# Reading an antibody interface on a ferredoxin domain

The target, a 4Fe-4S ferredoxin iron-sulfur binding domain protein from Thermoprotei: MEPRAEATRCVHCGFCEMVCPTYRLYRMRHYGPRGRLHIIANSDGLLSGEAYRSVMTCLACGACDTQCPAGIKIAEVIRGFKAELVKRALR

The starting antibody Fv: VH: QVQLVQSGAEVKKPGSSVKVSCKASGYTFKNSPIHWVRQAPGQGLEWIGYIFPYFDHTEYNQKFKDKATITADESTNTAYMELSSLRSEDTAVYYCARERGAFDYWGQGTLVTVSS VL: DIQMTQSPSTLSASVGDRVTITCSASSSIDYVHWYQQKPGKAPKLLIYTASRLASGVPARFSGSGSGTEFTLTISSLQPDDFATYYCHQDYSEPFTFGQGTKVEVK

Heavy and light chain residues carry the prefixes H: and L:, numbered sequentially along each chain, while target residues have no prefix. The site spans loops bearing H12, F15 and R27 through H30, and helical residues including M18, R34 and H38. All structures and binding changes here come from computation, not experiment.

Each mutant is built on and compared with the current lead, initially the starting Fv.

## 1. What does tyrosine do at L:90?

The replacement is D to Y at position L:90, in CDR-L3, where aspartate forms a salt bridge and a backbone hydrogen bond with R29. Predicted affinity is much lower, and no reliable pose emerges. Losing the charge pair probably hurts, as may the added bulk.

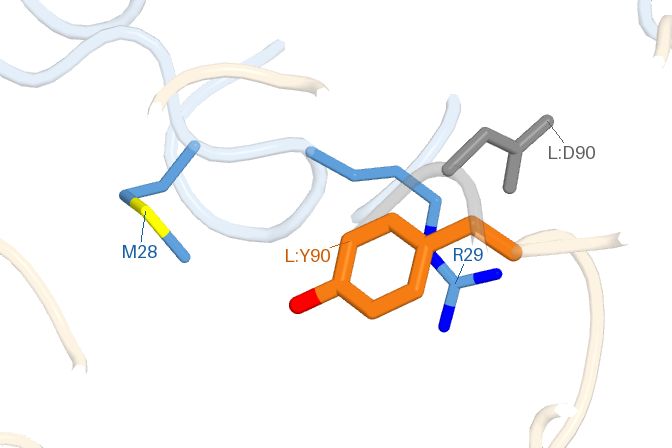
D to Y at L:90 near target M28 and R29, with the old side chain gray, the new one orange and target residues blue. The close-ups each come from a single predicted structure, whose polar contacts are dashed; the description keeps to bonds found in a majority of the models.

## 2. How does serine fare at L:93?

E to S at position L:93 replaces a CDR-L3 glutamate that pairs with R27. This mutant ranks far lower and cannot be placed with confidence. Serine may be too short to keep useful contact with the arginine.

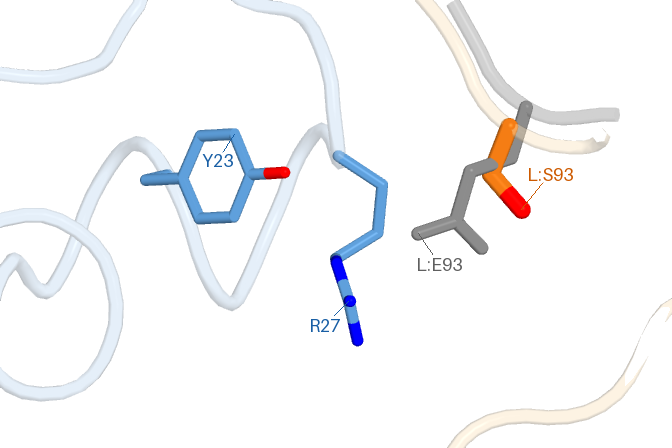
E to S at L:93, beside Y23 and R27.

## 3. What happens with four aliphatic replacements?

They are F to L at H:52, E to L at H:59, G to A at H:101 and T to V at L:49. H:F52 packs against F15 and M18, H:E59 salt-bridges R27, H:G101 shares a backbone hydrogen bond with H12, and L:T49 grazes H38.

The combination is predicted to bind far more weakly, with an uncertain pose. No single replacement can be blamed from this mutant alone.

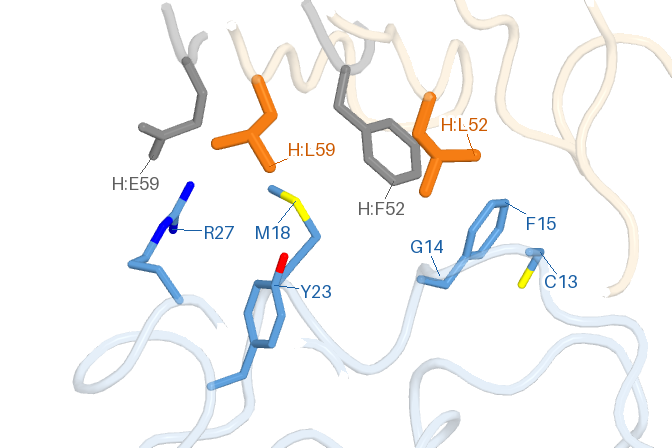
F to L at H:52 and E to L at H:59, with F15, M18 and R27.

## 4. How does arginine fare at H:52?

F to R at position H:52 replaces the CDR-H2 ring lying against F15 and M18. Predicted affinity decreases, and the pose is unresolved. A charged group is probably a poor match for these greasy side chains.

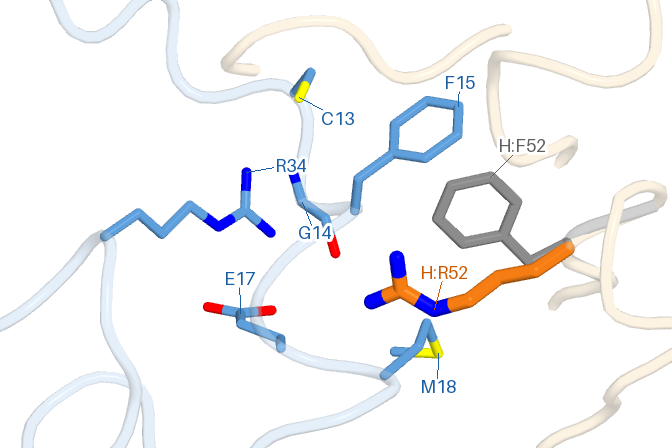
F to R at H:52, overlaid on the earlier design's pose, near F15 and M18.

## 5. And leucine on its own?

F to L at position H:52 keeps a hydrophobic side chain at the same F15 and M18 contact. The mutant ranks lower, again without a dependable pose. Hydrophobicity alone seems insufficient, so shape may matter too.

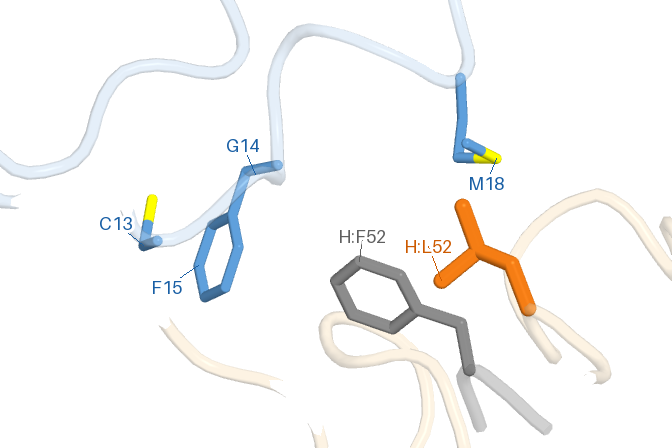
F to L at H:52, facing F15 and M18.

## 6. What does glutamine do at L:92?

S to Q at position L:92 lengthens a CDR-L3 residue that only brushes R27 and M28. Predicted affinity is essentially unchanged, and the lead keeps serine. Glutamine does pack against M28, but that contact apparently adds little.

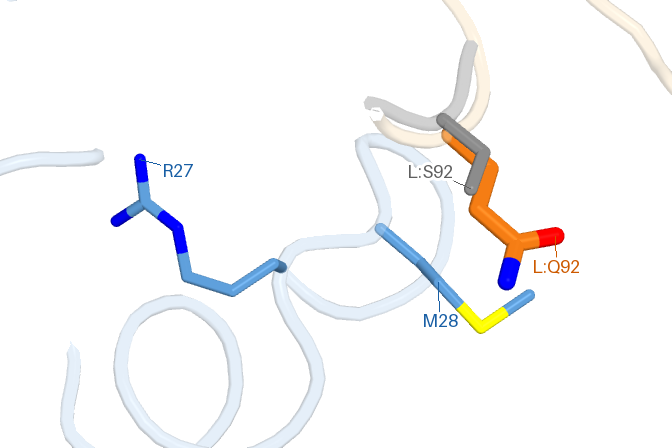
S to Q at L:92, alongside R27 and M28.

## 7. What difference does a methyl group make at H:101?

G to A at position H:101, now alone, alters the CDR-H3 residue whose backbone bonds to that of H12. The mutant is predicted to bind more tightly and becomes the current lead. Alanine keeps the bond and also packs against H12, perhaps filling a small gap. It is therefore an unlikely culprit in mutant 3.

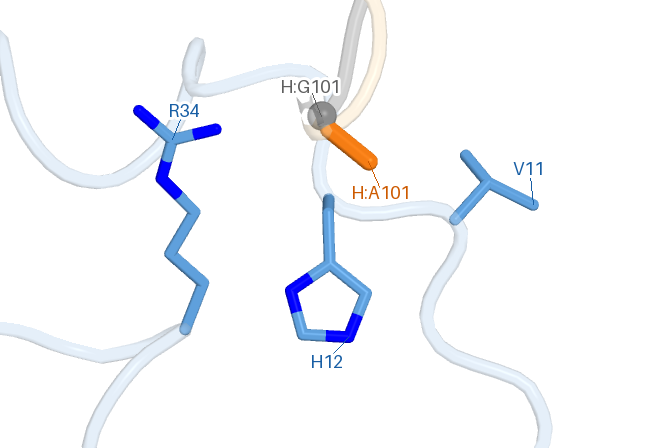
G to A at H:101, with V11, H12 and R34.

## 8. What about two tyrosines and two glycines?

This mutant combines F to Y at H:55, H to Y at H:57, R to G at H:100 and A to G at H:101. In CDR-H2, H:F55 touches F15 and M18, and H:H57 touches M18. H:R100 skims V11 and H12, while H:A101 rests against H12.

Predicted affinity decreases sharply. Both tyrosines contact M18, and H:Y55 also reaches V19 and hydrogen-bonds to the F15 backbone, but the alanine's packing is gone. Adjacent glycines may loosen CDR-H3, though the four effects cannot be separated.

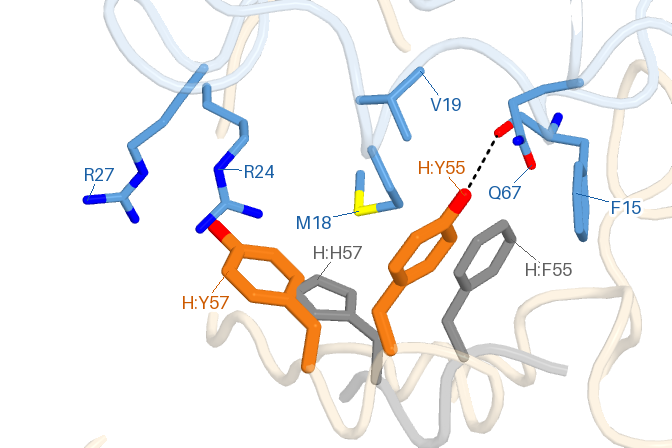
F to Y at H:55 and H to Y at H:57, near F15, M18 and V19.

## 9. What does a hydroxyl do at H:52?

F to Y at position H:52 adds one to the ring contacting F15 and M18. The mutant ranks much lower. Both contacts survive, and H:Y50 even gains a hydrogen bond to R27, so the contacts leave the drop unexplained. Burying a polar group is one possible cost.

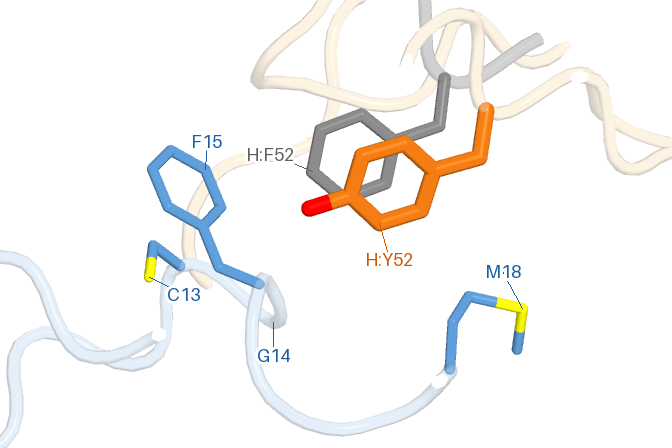
F to Y at H:52, against F15 and M18.

## 10. How does tyrosine fare at H:33?

P to Y at position H:33 enlarges a CDR-H1 residue that hardly reaches C13. Predicted affinity increases, making this the current lead.

The tyrosine hydrogen-bonds to E17 and packs against M18, probably using space that proline left empty. The interface also rearranges: H:E99 gains a salt bridge to R29, and H:R100 settles against C13 and F15, while H:F52, H:Y54 and H:F55 leave F15.

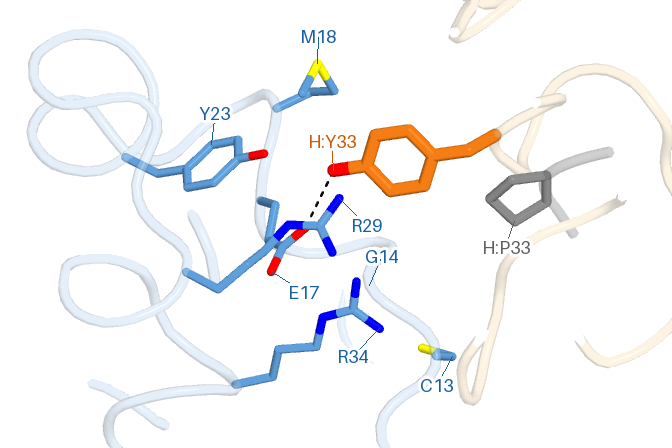
P to Y at H:33, with C13, E17 and M18.

## 11. What does methionine do at L:95?

F to M at position L:95 replaces a CDR-L3 ring packed against R29. The mutant ranks about level with the lead and is not kept. Methionine scarcely meets R29, while H:Y50 gains a hydrogen bond to R27, which may compensate.

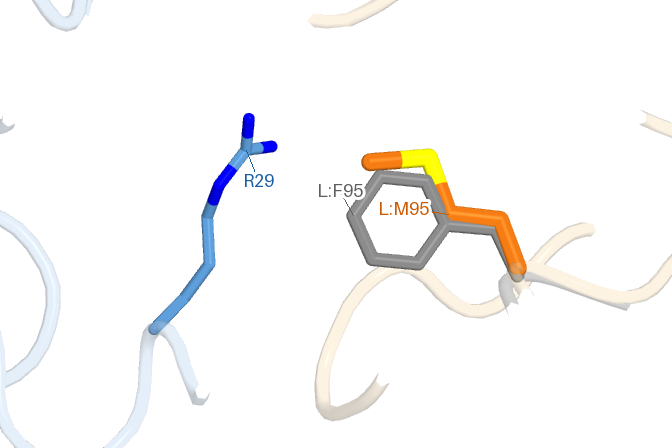
F to M at L:95, next to R29.

## 12. What about phenylalanine at L:91?

Y to F at position L:91 removes the hydroxyl from a residue that packs against M28 and H30 and shares a backbone hydrogen bond with R29. Predicted affinity is lower.

Those contacts all persist, so the cause is unclear. Elsewhere, H:R100 loses F15 and L:Y48 loses H12, while H:F52 and H:Y54 regain F15 and H:Y33 meets G14. The hydroxyl may influence how the whole Fv sits.

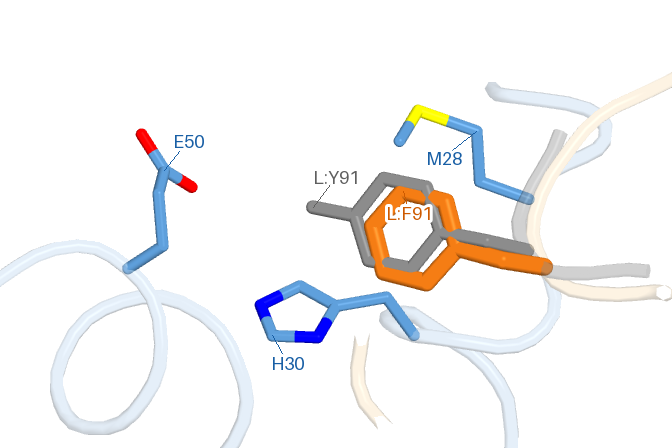
Y to F at L:91, with M28, H30 and E50.

## 13. How do lysine and arginine compare at H:100?

R to K at position H:100 changes a residue that now packs against C13 and F15 and makes a backbone hydrogen bond to R34. The mutant is predicted to bind more weakly.

Lysine retains only C13, and the surrounding contacts shift much as in mutant 12. Since both residues are positive, arginine's broad, flat tip probably matters beyond its charge.

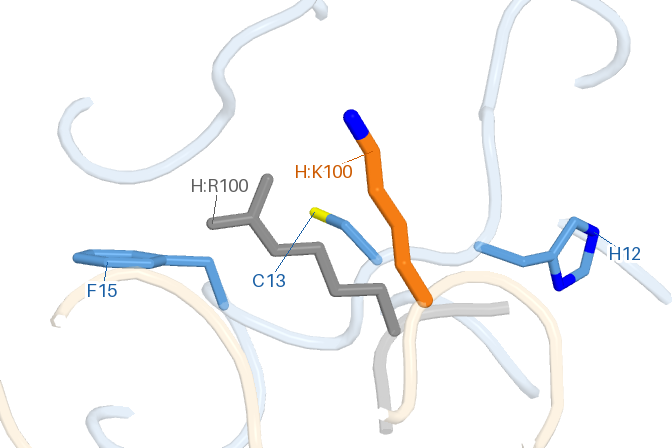
R to K at H:100, near H12, C13 and F15.

## 14. What about three tyrosines and an isoleucine?

The replacements are N to Y at H:31, F to I at H:52, E to Y at L:93 and F to Y at L:95. H:N31 grazes F15, H:F52 contacts M18, L:E93 packs and pairs with R27, and L:F95 lies against R29.

Predicted affinity is higher, and all four enter the current lead. H:Y31 packs against F15, H:I52 against M18, L:Y93 against R27 and L:Y95 against R29. H:Y33 trades M18 packing for a hydrogen bond to Y23, and L:Y91 loses its backbone bond to R29.

No single replacement can take credit. Still, the L:93 salt bridge is dispensable here, perhaps because tyrosine can lie along R27 where serine could not. Isoleucine may be tolerated because position H:52 no longer contacts F15.

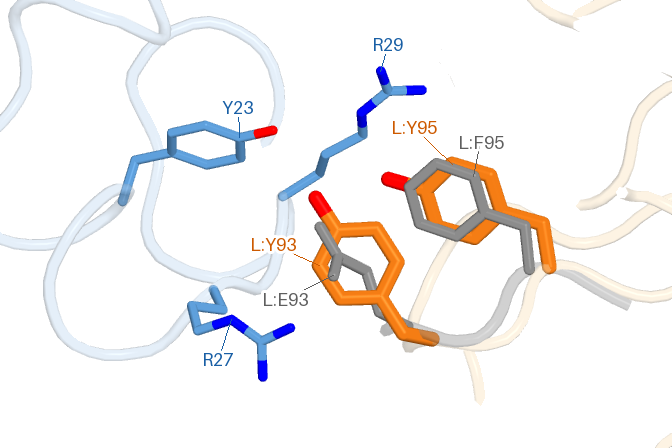
E to Y at L:93 and F to Y at L:95, with Y23, R27 and R29.

## 15. What does alanine do at L:31?

Y to A at position L:31 shortens a CDR-L1 residue that hydrogen-bonds to H12 and packs against H12 and H38. Predicted affinity falls steeply, and no trustworthy pose remains. A methyl group presumably cannot span the two histidines.

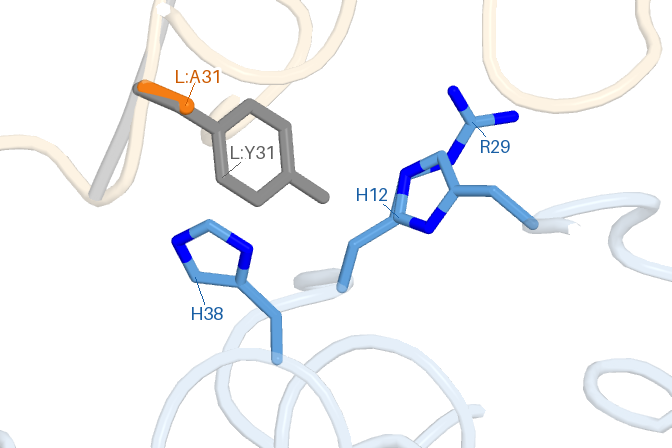
Y to A at L:31, overlaid on the earlier design's pose, with H12, R29 and H38.

## What does this target want from a binder?

Mutant 14 is the best design overall, ranking far above the start with a confidently predicted interface. It carries H:Y31, H:Y33, H:I52, H:A101, L:Y93 and L:Y95.

Its sequence: VH: QVQLVQSGAEVKKPGSSVKVSCKASGYTFKYSYIHWVRQAPGQGLEWIGYIIPYFDHTEYNQKFKDKATITADESTNTAYMELSSLRSEDTAVYYCARERAAFDYWGQGTLVTVSS VL: DIQMTQSPSTLSASVGDRVTITCSASSSIDYVHWYQQKPGKAPKLLIYTASRLASGVPARFSGSGSGTEFTLTISSLQPDDFATYYCHQDYSYPYTFGQGTKVEVK

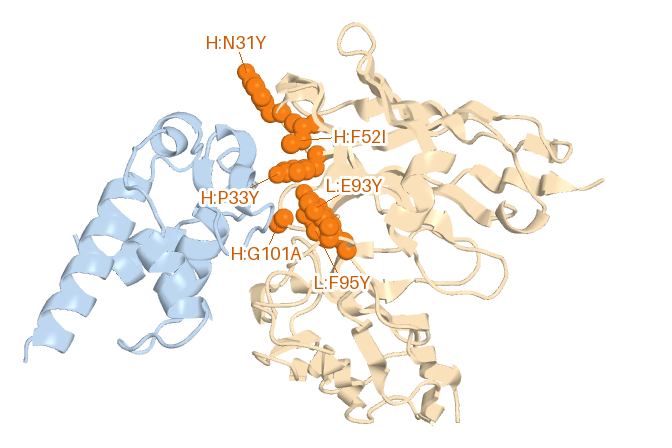
The final complex, with the target pale blue, the binder pale orange and side chains that differ from the start as orange spheres.

The predictions favor acids facing the target's arginines: L:D90 at R29, H:E59 at R27, and H:E99 at R29 and R34. Of these, only L:D90 was replaced alone. Tyrosines at L:93 and L:95 add packing along R27 and R29.

They also favor tyrosine where both packing and polar contacts are available: H:33 near E17 and Y23, L:31 between H12 and H38, and L:91 beside M28 and H30. F15 is covered by H:Y31 and H:R100, and M18 by H:I52, H:F55 and H:H57. Alanine is preferred to glycine at H:101, although its H12 contact is not evident in the final model.

The predictions argue against tiny side chains at L:31 or L:93, tyrosine at L:90, phenylalanine at L:91 and lysine at H:100. Position H:52 needs care: arginine, leucine and tyrosine each lower predicted affinity, and isoleucine is supported only in combination, on a rearranged interface.